Side-chain replacements in an antibody Fv against snail pamn-1

The starting design was an antibody Fv modelled against the probable peptidyl-glycine alpha-amidating monooxygenase pamn-1, isoform X1, of Biomphalaria glabrata, possibly just one domain of it. Every structure and binding effect here came from computer prediction, with nothing measured.

Target: MCKNSHPVILFAQAKNAPPTILPKDAEDEDHSGLKIYVTHKKQPYVAGVFFLASASFTIPQGHSSFPVDVGCRFSKEKSIFPFAYKPHAHGLGRDITGYQYNGSYHEIDKGHPQWPQTFYPVTNKIEVKNGDYLLGRCTYDSTSMDCPVNVGSTGNDEMCNFYIVFYTDSSVQEPYGECLGTARAEF

Starting Fv: VH: EVQLQQSGPELVKPGASVKMSCKASGYTFTSYNMHWVKQKPGQGLEWIGFINPSNGNTKYNEKFKGKATLTSDKSSSTAYMELSSLTSKDSAVYYCAREREEIQVIYYWGQGTTLTVSS VL: DVLMTQTPLSLPVSLGDQASISCRSSQSGPNEFIVNSLEWYLQKPGQSPKLLIYKASNRASGVPDRFSGSGSGTDFTLKISRVEAEDLGVYYCFQESPVQATFGGGTKLEIK

Computed backbone of the complex, before any changes:
Amino acid sequence: MCKNSHPVILFAQAKNAPPTILPKDAEDEDHSGLKIYVTHKKQPYVAGVFFLASASFTIPQGHSSFPVDVGCRFSKEKSIFPFAYKPHAHGLGRDITGYQYNGSYHEIDKGHPQWPQTFYPVTNKIEVKNGDYLLGRCTYDSTSMDCPVNVGSTGNDEMCNFYIVFYTDSSVQEPYGECLGTARAEF
Amino acid sequence: EVQLQQSGPELVKPGASVKMSCKASGYTFTSYNMHWVKQKPGQGLEWIGFINPSNGNTKYNEKFKGKATLTSDKSSSTAYMELSSLTSKDSAVYYCAREREEIQVIYYWGQGTTLTVSS
Amino acid sequence: DVLMTQTPLSLPVSLGDQASISCRSSQSGPNEFIVNSLEWYLQKPGQSPKLLIYKASNRASGVPDRFSGSGSGTDFTLKISRVEAEDLGVYYCFQESPVQATFGGGTKLEIK
Repeated sequence: MCKNSHPVILFAQAKNAPPTILPKDAEDEDHSGLKIYVTHKKQPYVAGVFFLASASFTIPQGHSSFPVDVGCRFSKEKSIFPFAYKPHAHGLGRDITGYQYNGSYHEIDKGHPQWPQTFYPVTNKIEVKNGDYLLGRCTYDSTSMDCPVNVGSTGNDEMCNFYIVFYTDSSVQEPYGECLGTARAEF
Repeated sequence: EVQLQQSGPELVKPGASVKMSCKASGYTFTSYNMHWVKQKPGQGLEWIGFINPSNGNTKYNEKFKGKATLTSDKSSSTAYMELSSLTSKDSAVYYCAREREEIQVIYYWGQGTTLTVSS
Repeated sequence: DVLMTQTPLSLPVSLGDQASISCRSSQSGPNEFIVNSLEWYLQKPGQSPKLLIYKASNRASGVPDRFSGSGSGTDFTLKISRVEAEDLGVYYCFQESPVQATFGGGTKLEIK
């Protein structure tokens, strides 16, 4: 009896098509797409994402190194094992570093938010257990600004995001978590 | 309905130990951390620590390391706190309290256990 | 280490007055994070504490809108726009760091 047997995505490979230069008649087809490799074999691990962010902060103008801290206690039953990360900020962001606290601080990795927006490999082998903290510190240079910068989705706003890609026990049903840091400031 | 039923009042002598209980119902016991909080008569709240019932992991306020020991029993859905080497300074009401996971804040409180340490 | 300073210690009011309670916490530093998850609790006489506000400004379920929380960083305020008899008791702020968690010393809201 085959219970709970579902295909698992092992990896995806973008199928490249050359950039289309419009021909005179514009009849070219786009053959770009994703090639997805799947298996029906039960795997010992699943991949997931843990998202560190702040939903409320303001960066004052004229600071060469202004920090915004995010984090929470990791409360999932099963440990996670980070293997990739993505730092995200807008134009003022200089550094986004992730940490684990388990009795002492351990750097997950130091992110450079002005580098290409993609996932980078985690170089430190870390197990995050129930009761550890996942923390992040975003650092901004606002010396080019003449007014404060708020959190938000536009290019005139900023973000403090640190995505952690991990693997965990395959029994985990929703391999996703988030730390939405501080409450809204300045009420 | 989440309920936390704490054990009854304790009267003990200095130097002894006491183990009090917090029986949980209305939820999956192993899914949420259980906190313990001290309140001396007429005084404020002091955080003691918490236990994760799924794996037994604990976090303690440094002030209570060596004084308090947090344990749990999955089969009875019961959290325990043992206080050792009792003195009159340990006389207080002790609360167990469970978090809401989504916001990681203490939300559900037991009724409290009164401990009196007297000769 | 998180230090919580709560003022005033006692706040005498008349019913219908506005009340304001302050909580000041330790500042984060290079070797210590303070995750700003400040909560406010009310303990009425003879009762267990009850959550009022979480994440500095969010009201817990069932909490009247006359309660509001504000502040960020190290300075936080709980306001009650019109005090009612059911609001009397002791108010505590609470904040967590990776090292430990700490209650403020409490503010007793009482009738003049």

Numbering runs sequentially along each chain, and the contact partners named for antibody residues are always the target's. The Fv sat mostly on strands, with heavy-chain Glu99 and light-chain Glu96 forming salt bridges to Arg73, and light-chain Phe33 and Pro98 resting against Leu135 and nearby tyrosines. Each mutant was compared with the parent, meaning the best design up to then.

The first mutant was light-chain Phe33→Tyr/Val35→Trp/Glu96→Tyr. Phe33 had lain against Asp69, Tyr99, Tyr105, Leu135 and Arg137, Val35 against Gly71, and Glu96 had engaged Arg73 and Tyr133. Predicted affinity fell steeply, and no reliable pose emerged. Losing the salt bridge or crowding Gly71 with tryptophan could each explain it.

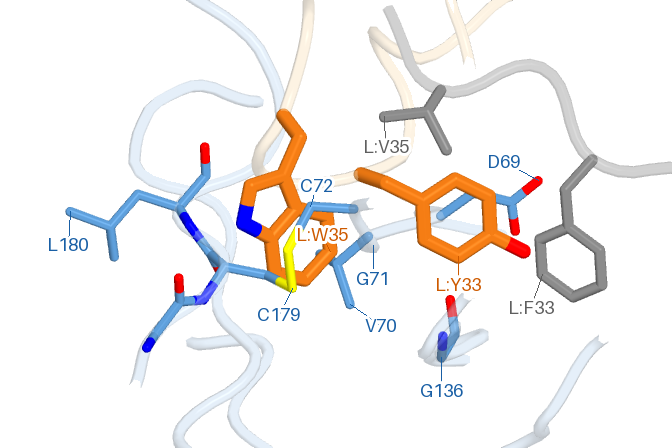
Light-chain Val35→Trp/Phe33→Tyr on the parent's pose near target Asp69 to Cys72, with old side chains gray, new ones orange and target residues blue. In every panel, a dashed line is a polar contact in that particular model; a bond that most other predictions lack is treated as absent in the text.

In light-chain Asn31→Lys/Val35→Leu/Val99→Pro, the old residues had grazed Tyr105, rested on Gly71 and grazed Tyr101, respectively. Here's the deal with this one: it was predicted to bind worse. Each new residue found contacts, Leu35 with Val70 and Gly71, but the pose shifted. Heavy-chain Lys59 let go of Tyr133 and heavy-chain Gln104 of Arg73, which probably outweighed the gains.

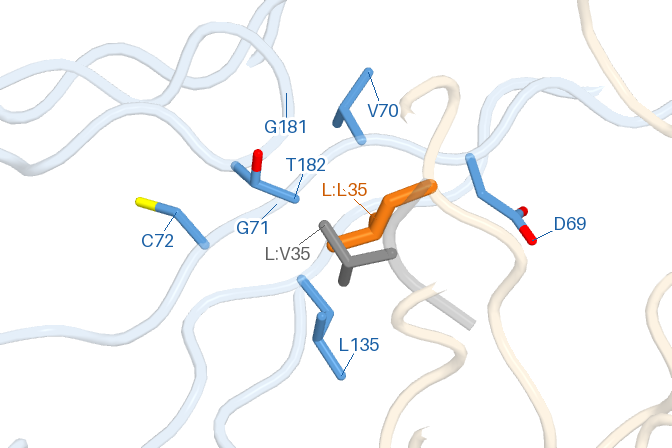
Light-chain Val35→Leu near target Val70, Gly71 and Leu135.

Heavy-chain Asn57→Tyr with light-chain Asn31→Tyr/Ala56→Ile changed peripheral positions. The asparagines had only brushed Asn130 and Tyr105, and Ala56 had no consistent partner. The calculations indicated that this strongly disfavored complex formation. No dependable pose was found, and such faint original contacts do not explain why.

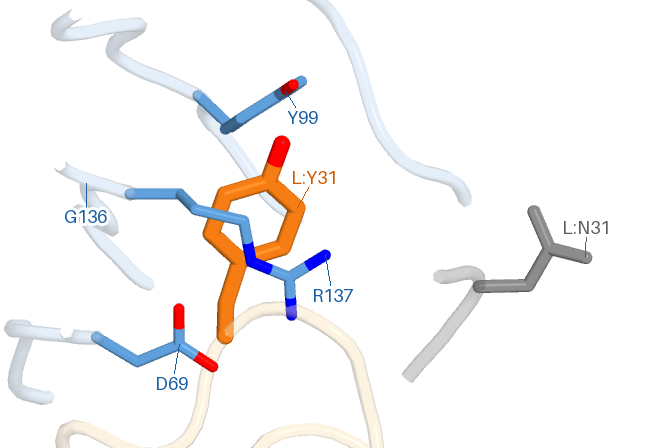
Light-chain Asn31→Tyr on the parent's pose near target Asp69, Tyr99 and Arg137.

Light-chain Ser28→Asn/Phe33→Tyr/Ser97→Gly altered the ring on the Leu135 patch, plus Ser28, which had no regular contact, and Ser97, which skimmed Tyr133. Predicted affinity dropped far below the parent's, without a trustworthy pose. Glycine may have loosened CDR-L3, but no replacement was tested alone.

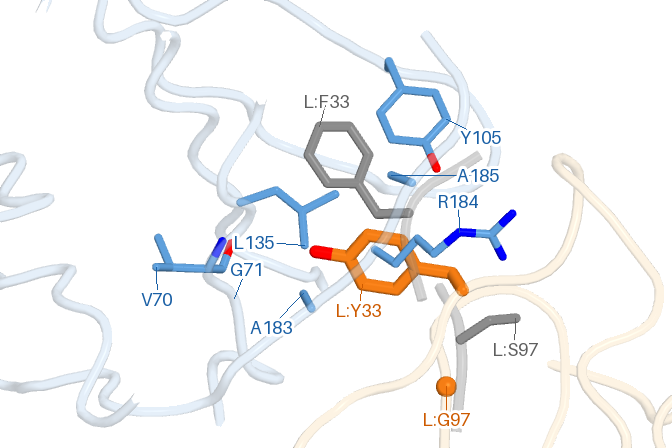
Light-chain Phe33→Tyr/Ser97→Gly near target Val70, Tyr105 and Leu135.

Next came heavy-chain Asn52→Ala with light-chain Val35→Leu/Asn36→Asp. Asn52 had hydrogen-bonded to Asn130, while Val35 and Asn36 had leaned on Gly71 and Thr182. This mutant was expected to bind better and became the parent. Leu35 now reached Cys72 and Tyr133, and Asp36 stayed on Thr182. Ala52 nestled against Asn130, which gained hydrogen bonds from heavy-chain Ser54 and Asn55, so the smaller side chain may have let CDR-H2 settle closer. Leu35 had also appeared in a losing mutant, so context evidently mattered.

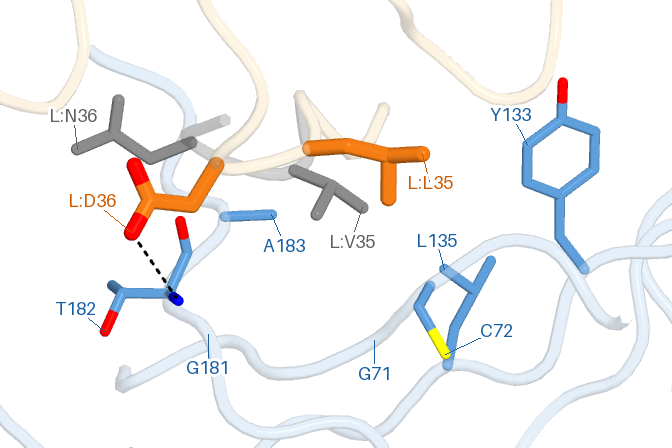
Light-chain Val35→Leu/Asn36→Asp near target Cys72, Tyr133 and Thr182.

In light-chain Gly29→Ser/Phe33→Trp/Leu35→Arg, Gly29 had been free of steady contacts, Phe33 had covered the Leu135 patch, and Leu35 had met Cys72 and Tyr133. The calculations disfavored this complex. Ser29 found no partner, Trp33 kept much of the patch, and Arg35 merely brushed Thr182. A charged side chain probably suited leucine's nonpolar spot poorly.

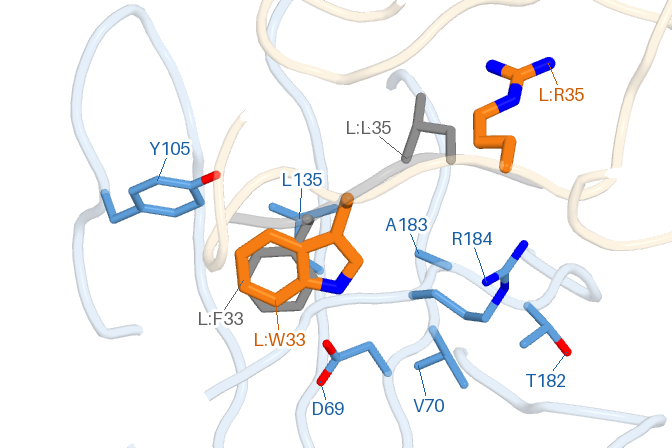
Light-chain Phe33→Trp/Leu35→Arg near target Asp69, Leu135 and Thr182.

Heavy-chain Phe50→Asp was combined with light-chain Gly29→Lys/Pro98→Ile. Phe50 had lain on Arg73 and Gly131, Gly29 was unengaged, and Pro98 had touched Tyr101, Tyr133 and Leu135. Predicted affinity declined sharply. Ile98 still sat among the tyrosines and Lys29 grazed Glu186, but Asp50 lost hold of the target. Despite its complementary charge, it apparently could not substitute for a broad ring against Arg73.

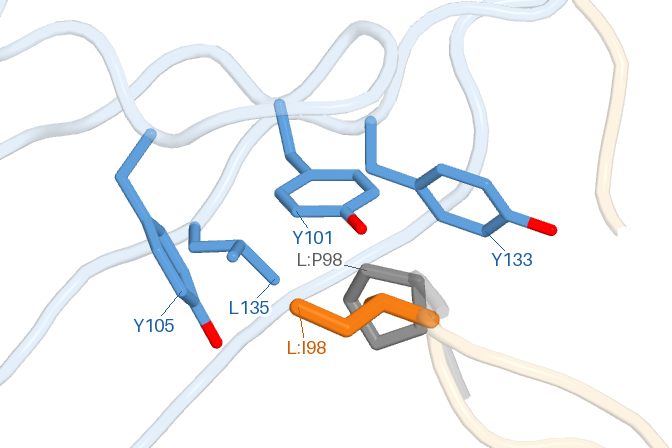
Light-chain Pro98→Ile among target Tyr101, Tyr105, Tyr133 and Leu135.

Heavy-chain Thr30→Tyr was paired with light-chain Phe33→Tyr/Pro98→Ile. Thr30 had just reached Glu77, and the other two had flanked Leu135. The model had this one binding better, so it became the parent. Tyr30 pressed on Glu77, Ile98 added Tyr105 to proline's partners, and Tyr33 reached Ala185 and Phe187. Light-chain Ser25 and the backbone of light-chain Gly73 gained hydrogen bonds to Arg184. Fuller nonpolar packing and a closer hold on the target's C-terminal strand plausibly helped. Neither Tyr33 nor Ile98, both seen in earlier losers, was therefore harmful in every setting.

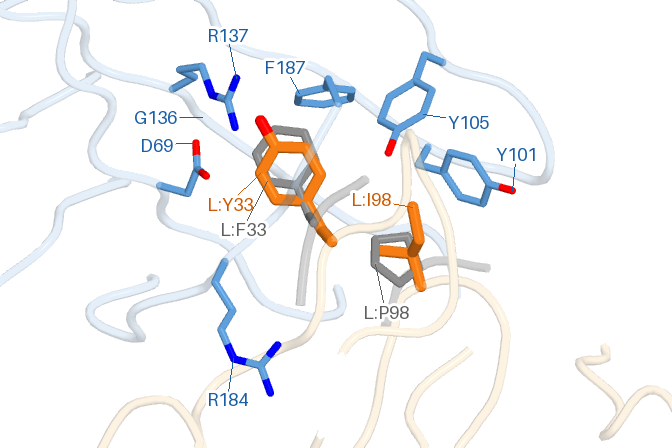
Light-chain Phe33→Tyr/Pro98→Ile near target Tyr101, Tyr105, Arg184 and Phe187.

Heavy-chain Tyr30→Thr/Ser31→Lys with light-chain Val99→His restored the original threonine. Tyr30 had rested on Glu77, Ser31 had hydrogen-bonded to it, and Val99 had skimmed Tyr101. The calculations favored this complex, and it was carried forward. Thr30 now hydrogen-bonded to Glu77 and His99 to Tyr101, while Lys31 only brushed Ser75 and Glu77. In the light chain, Glu32 and Tyr33 gained bonds to the backbones of Glu186 and Val70, though Asp36 left Thr182. The new hydrogen bonds looked a likelier explanation than lysine's charge.

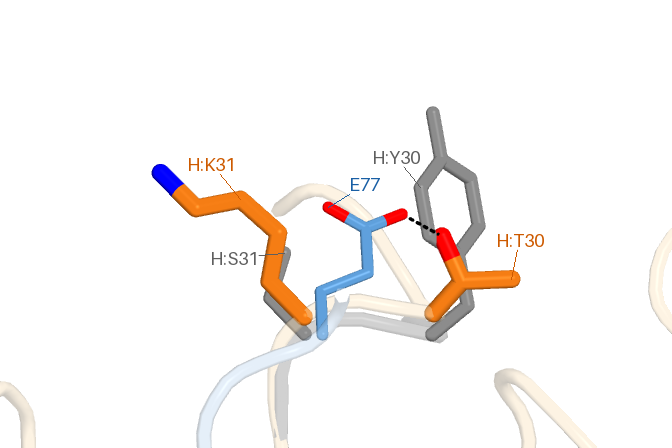
Heavy-chain Ser31→Lys/Tyr30→Thr beside target Glu77.

In heavy-chain Asn33→Ile with light-chain Ile34→Ser/Asp36→Asn, Asn33 had hydrogen-bonded to Asn130, Ile34 had held Arg184 through both backbone pairing and packing, and Asp36 had touched Gly181. Predicted affinity declined. Asn36 paired with the Thr182 backbone, but Ile33 could only pack against Arg73 and Asn130, and Ser34 kept just its backbone bond. Light-chain Ser25 and Gln27 also released Arg184 and Glu186, suggesting a looser grip on that strand.

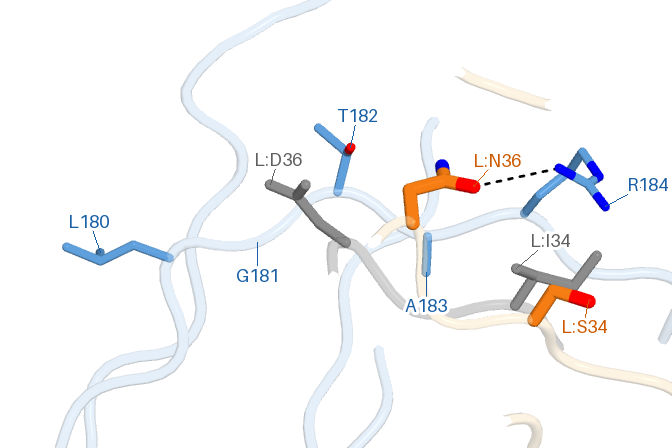
Light-chain Asp36→Asn/Ile34→Ser along target Leu180 to Arg184.

Light-chain Ile34→Tyr/Asp36→Thr/Lys55→Met changed the residues on Arg184 and Gly181, plus a lysine that had hydrogen-bonded to the Leu180 backbone. The upshot was weaker predicted binding. Tyr34 preserved isoleucine's contacts, but Thr36 and Met55 hardly reached the target. Methionine cannot donate lysine's hydrogen bond, which may have contributed, along with light-chain Gln27 losing Glu186.

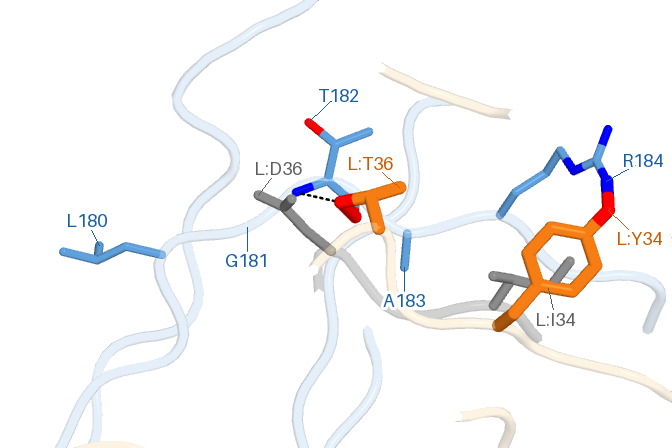
Light-chain Ile34→Tyr/Asp36→Thr along target Leu180 to Arg184.

Heavy-chain Lys31→Tyr/Ser54→Arg came with light-chain Ile34→Phe. Lys31 had been marginal near Ser75 and Glu77, Ser54 had bridged the Glu77 backbone and Asn130, and Ile34 had held Arg184. The calculations strongly disfavored the complex and gave no credible pose. Since a ring at light-chain 34 had been accommodated before, I would suspect arginine crowding serine's snug site.

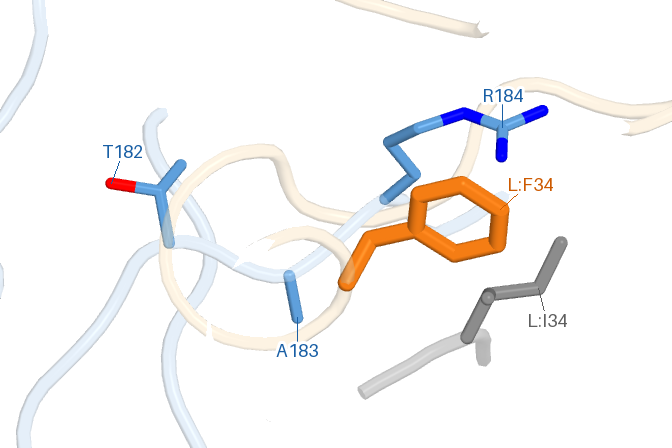
Light-chain Ile34→Phe on the parent's pose near target Thr182, Ala183 and Arg184.

In heavy-chain Asn57→Leu with light-chain Gly29→Leu/Ile98→Tyr, Asn57 had bonded to the Asn130 backbone, Gly29 had no steady partner, and Ile98 had fitted among Tyr101, Tyr105, Tyr133 and Leu135. Predicted affinity fell a long way, and the pose was uncertain. Leucine's side chain cannot hydrogen-bond, and tyrosine may have overfilled the aromatic cluster.

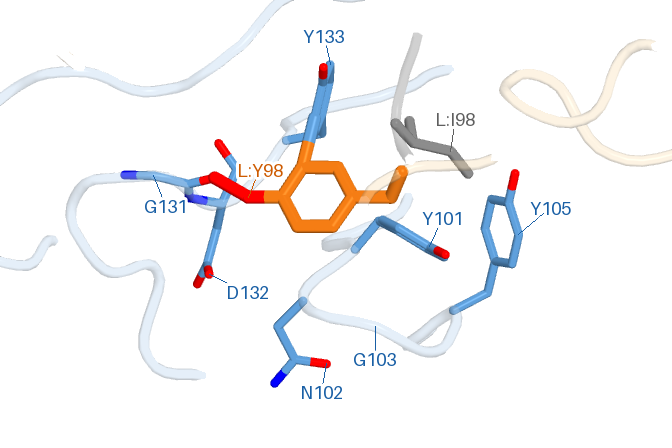
Light-chain Ile98→Tyr near target Tyr101, Tyr105 and Tyr133.

Heavy-chain Glu99→Lys with light-chain Gly29→Phe/Glu96→Arg changed both salt-bridge partners of Arg73, along with the unengaged glycine. This mutant was expected to bind far worse, and no convincing pose formed. Putting positive charges around an arginine most likely turned attraction into repulsion.

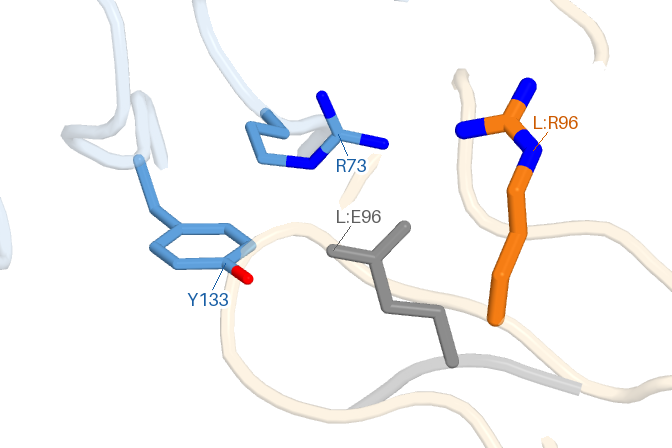
Light-chain Glu96→Arg on the parent's pose beside target Arg73 and Tyr133.

In light-chain Glu32→Ser/Leu35→Glu/Asp36→Ser, Glu32 had paired backbones with Glu186, Leu35 had lain on Gly71, Cys72 and Tyr133, and Asp36 on Gly181. The calculations went against this complex. All three new residues made only glancing contact, and light-chain Ser25 and Gln27 lost their bonds to Arg184 and Glu186. Like arginine earlier, glutamate abandoned leucine's site, consistent with a nonpolar preference there.

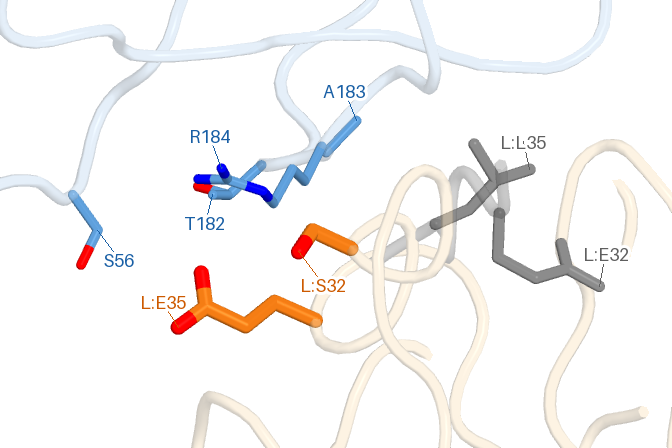
Light-chain Leu35→Glu/Glu32→Ser near target Thr182 to Arg184, with the parent laid onto the mutant's pose.

The best design overall was thus the mutant that introduced light-chain His99. Relative to the start, it carried heavy-chain Ser31→Lys/Asn52→Ala and light-chain Phe33→Tyr/Val35→Leu/Asn36→Asp/Pro98→Ile/Val99→His. It was predicted to bind far better than the starting Fv, with a confidently modelled interface.

Final Fv: VH: EVQLQQSGPELVKPGASVKMSCKASGYTFTKYNMHWVKQKPGQGLEWIGFIAPSNGNTKYNEKFKGKATLTSDKSSSTAYMELSSLTSKDSAVYYCAREREEIQVIYYWGQGTTLTVSS VL: DVLMTQTPLSLPVSLGDQASISCRSSQSGPNEYILDSLEWYLQKPGQSPKLLIYKASNRASGVPDRFSGSGSGTDFTLKISRVEAEDLGVYYCFQESIHQATFGGGTKLEIK

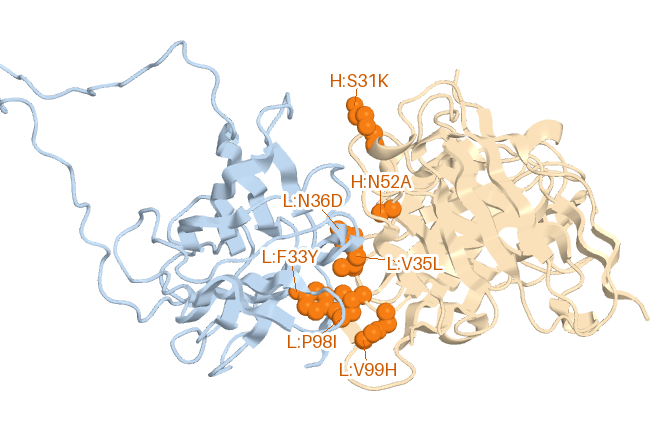
The whole final complex, with the target pale blue, the Fv pale orange and side chains differing from the start as orange spheres.

As for what this target wants, the predictions favored acids at heavy-chain 99 and light-chain 96 around Arg73, with an aromatic ring at heavy-chain 50. On the surface around Tyr133 and Leu135, they favored tyrosine at light-chain 33, medium-sized aliphatics at light-chain 35 and 98, and histidine at light-chain 99 to bond with Tyr101. The Glu77 and Asn130 loops suited alanine at heavy-chain 52, surrounded by compact hydrogen bonders at heavy-chain 30, 33, 54, 55 and 57. The C-terminal stretch suited backbone pairing from light-chain 32 and 34, isoleucine against Arg184, polar side chains at light-chain 25 and 27, and lysine at light-chain 55.

The predictions argued against positive replacements for the acids at Arg73, charge at light-chain 35, and bulky residues at heavy-chain 54 and 57 or light-chain 98. Because replacements always came in groups, each of these preferences remains an inference.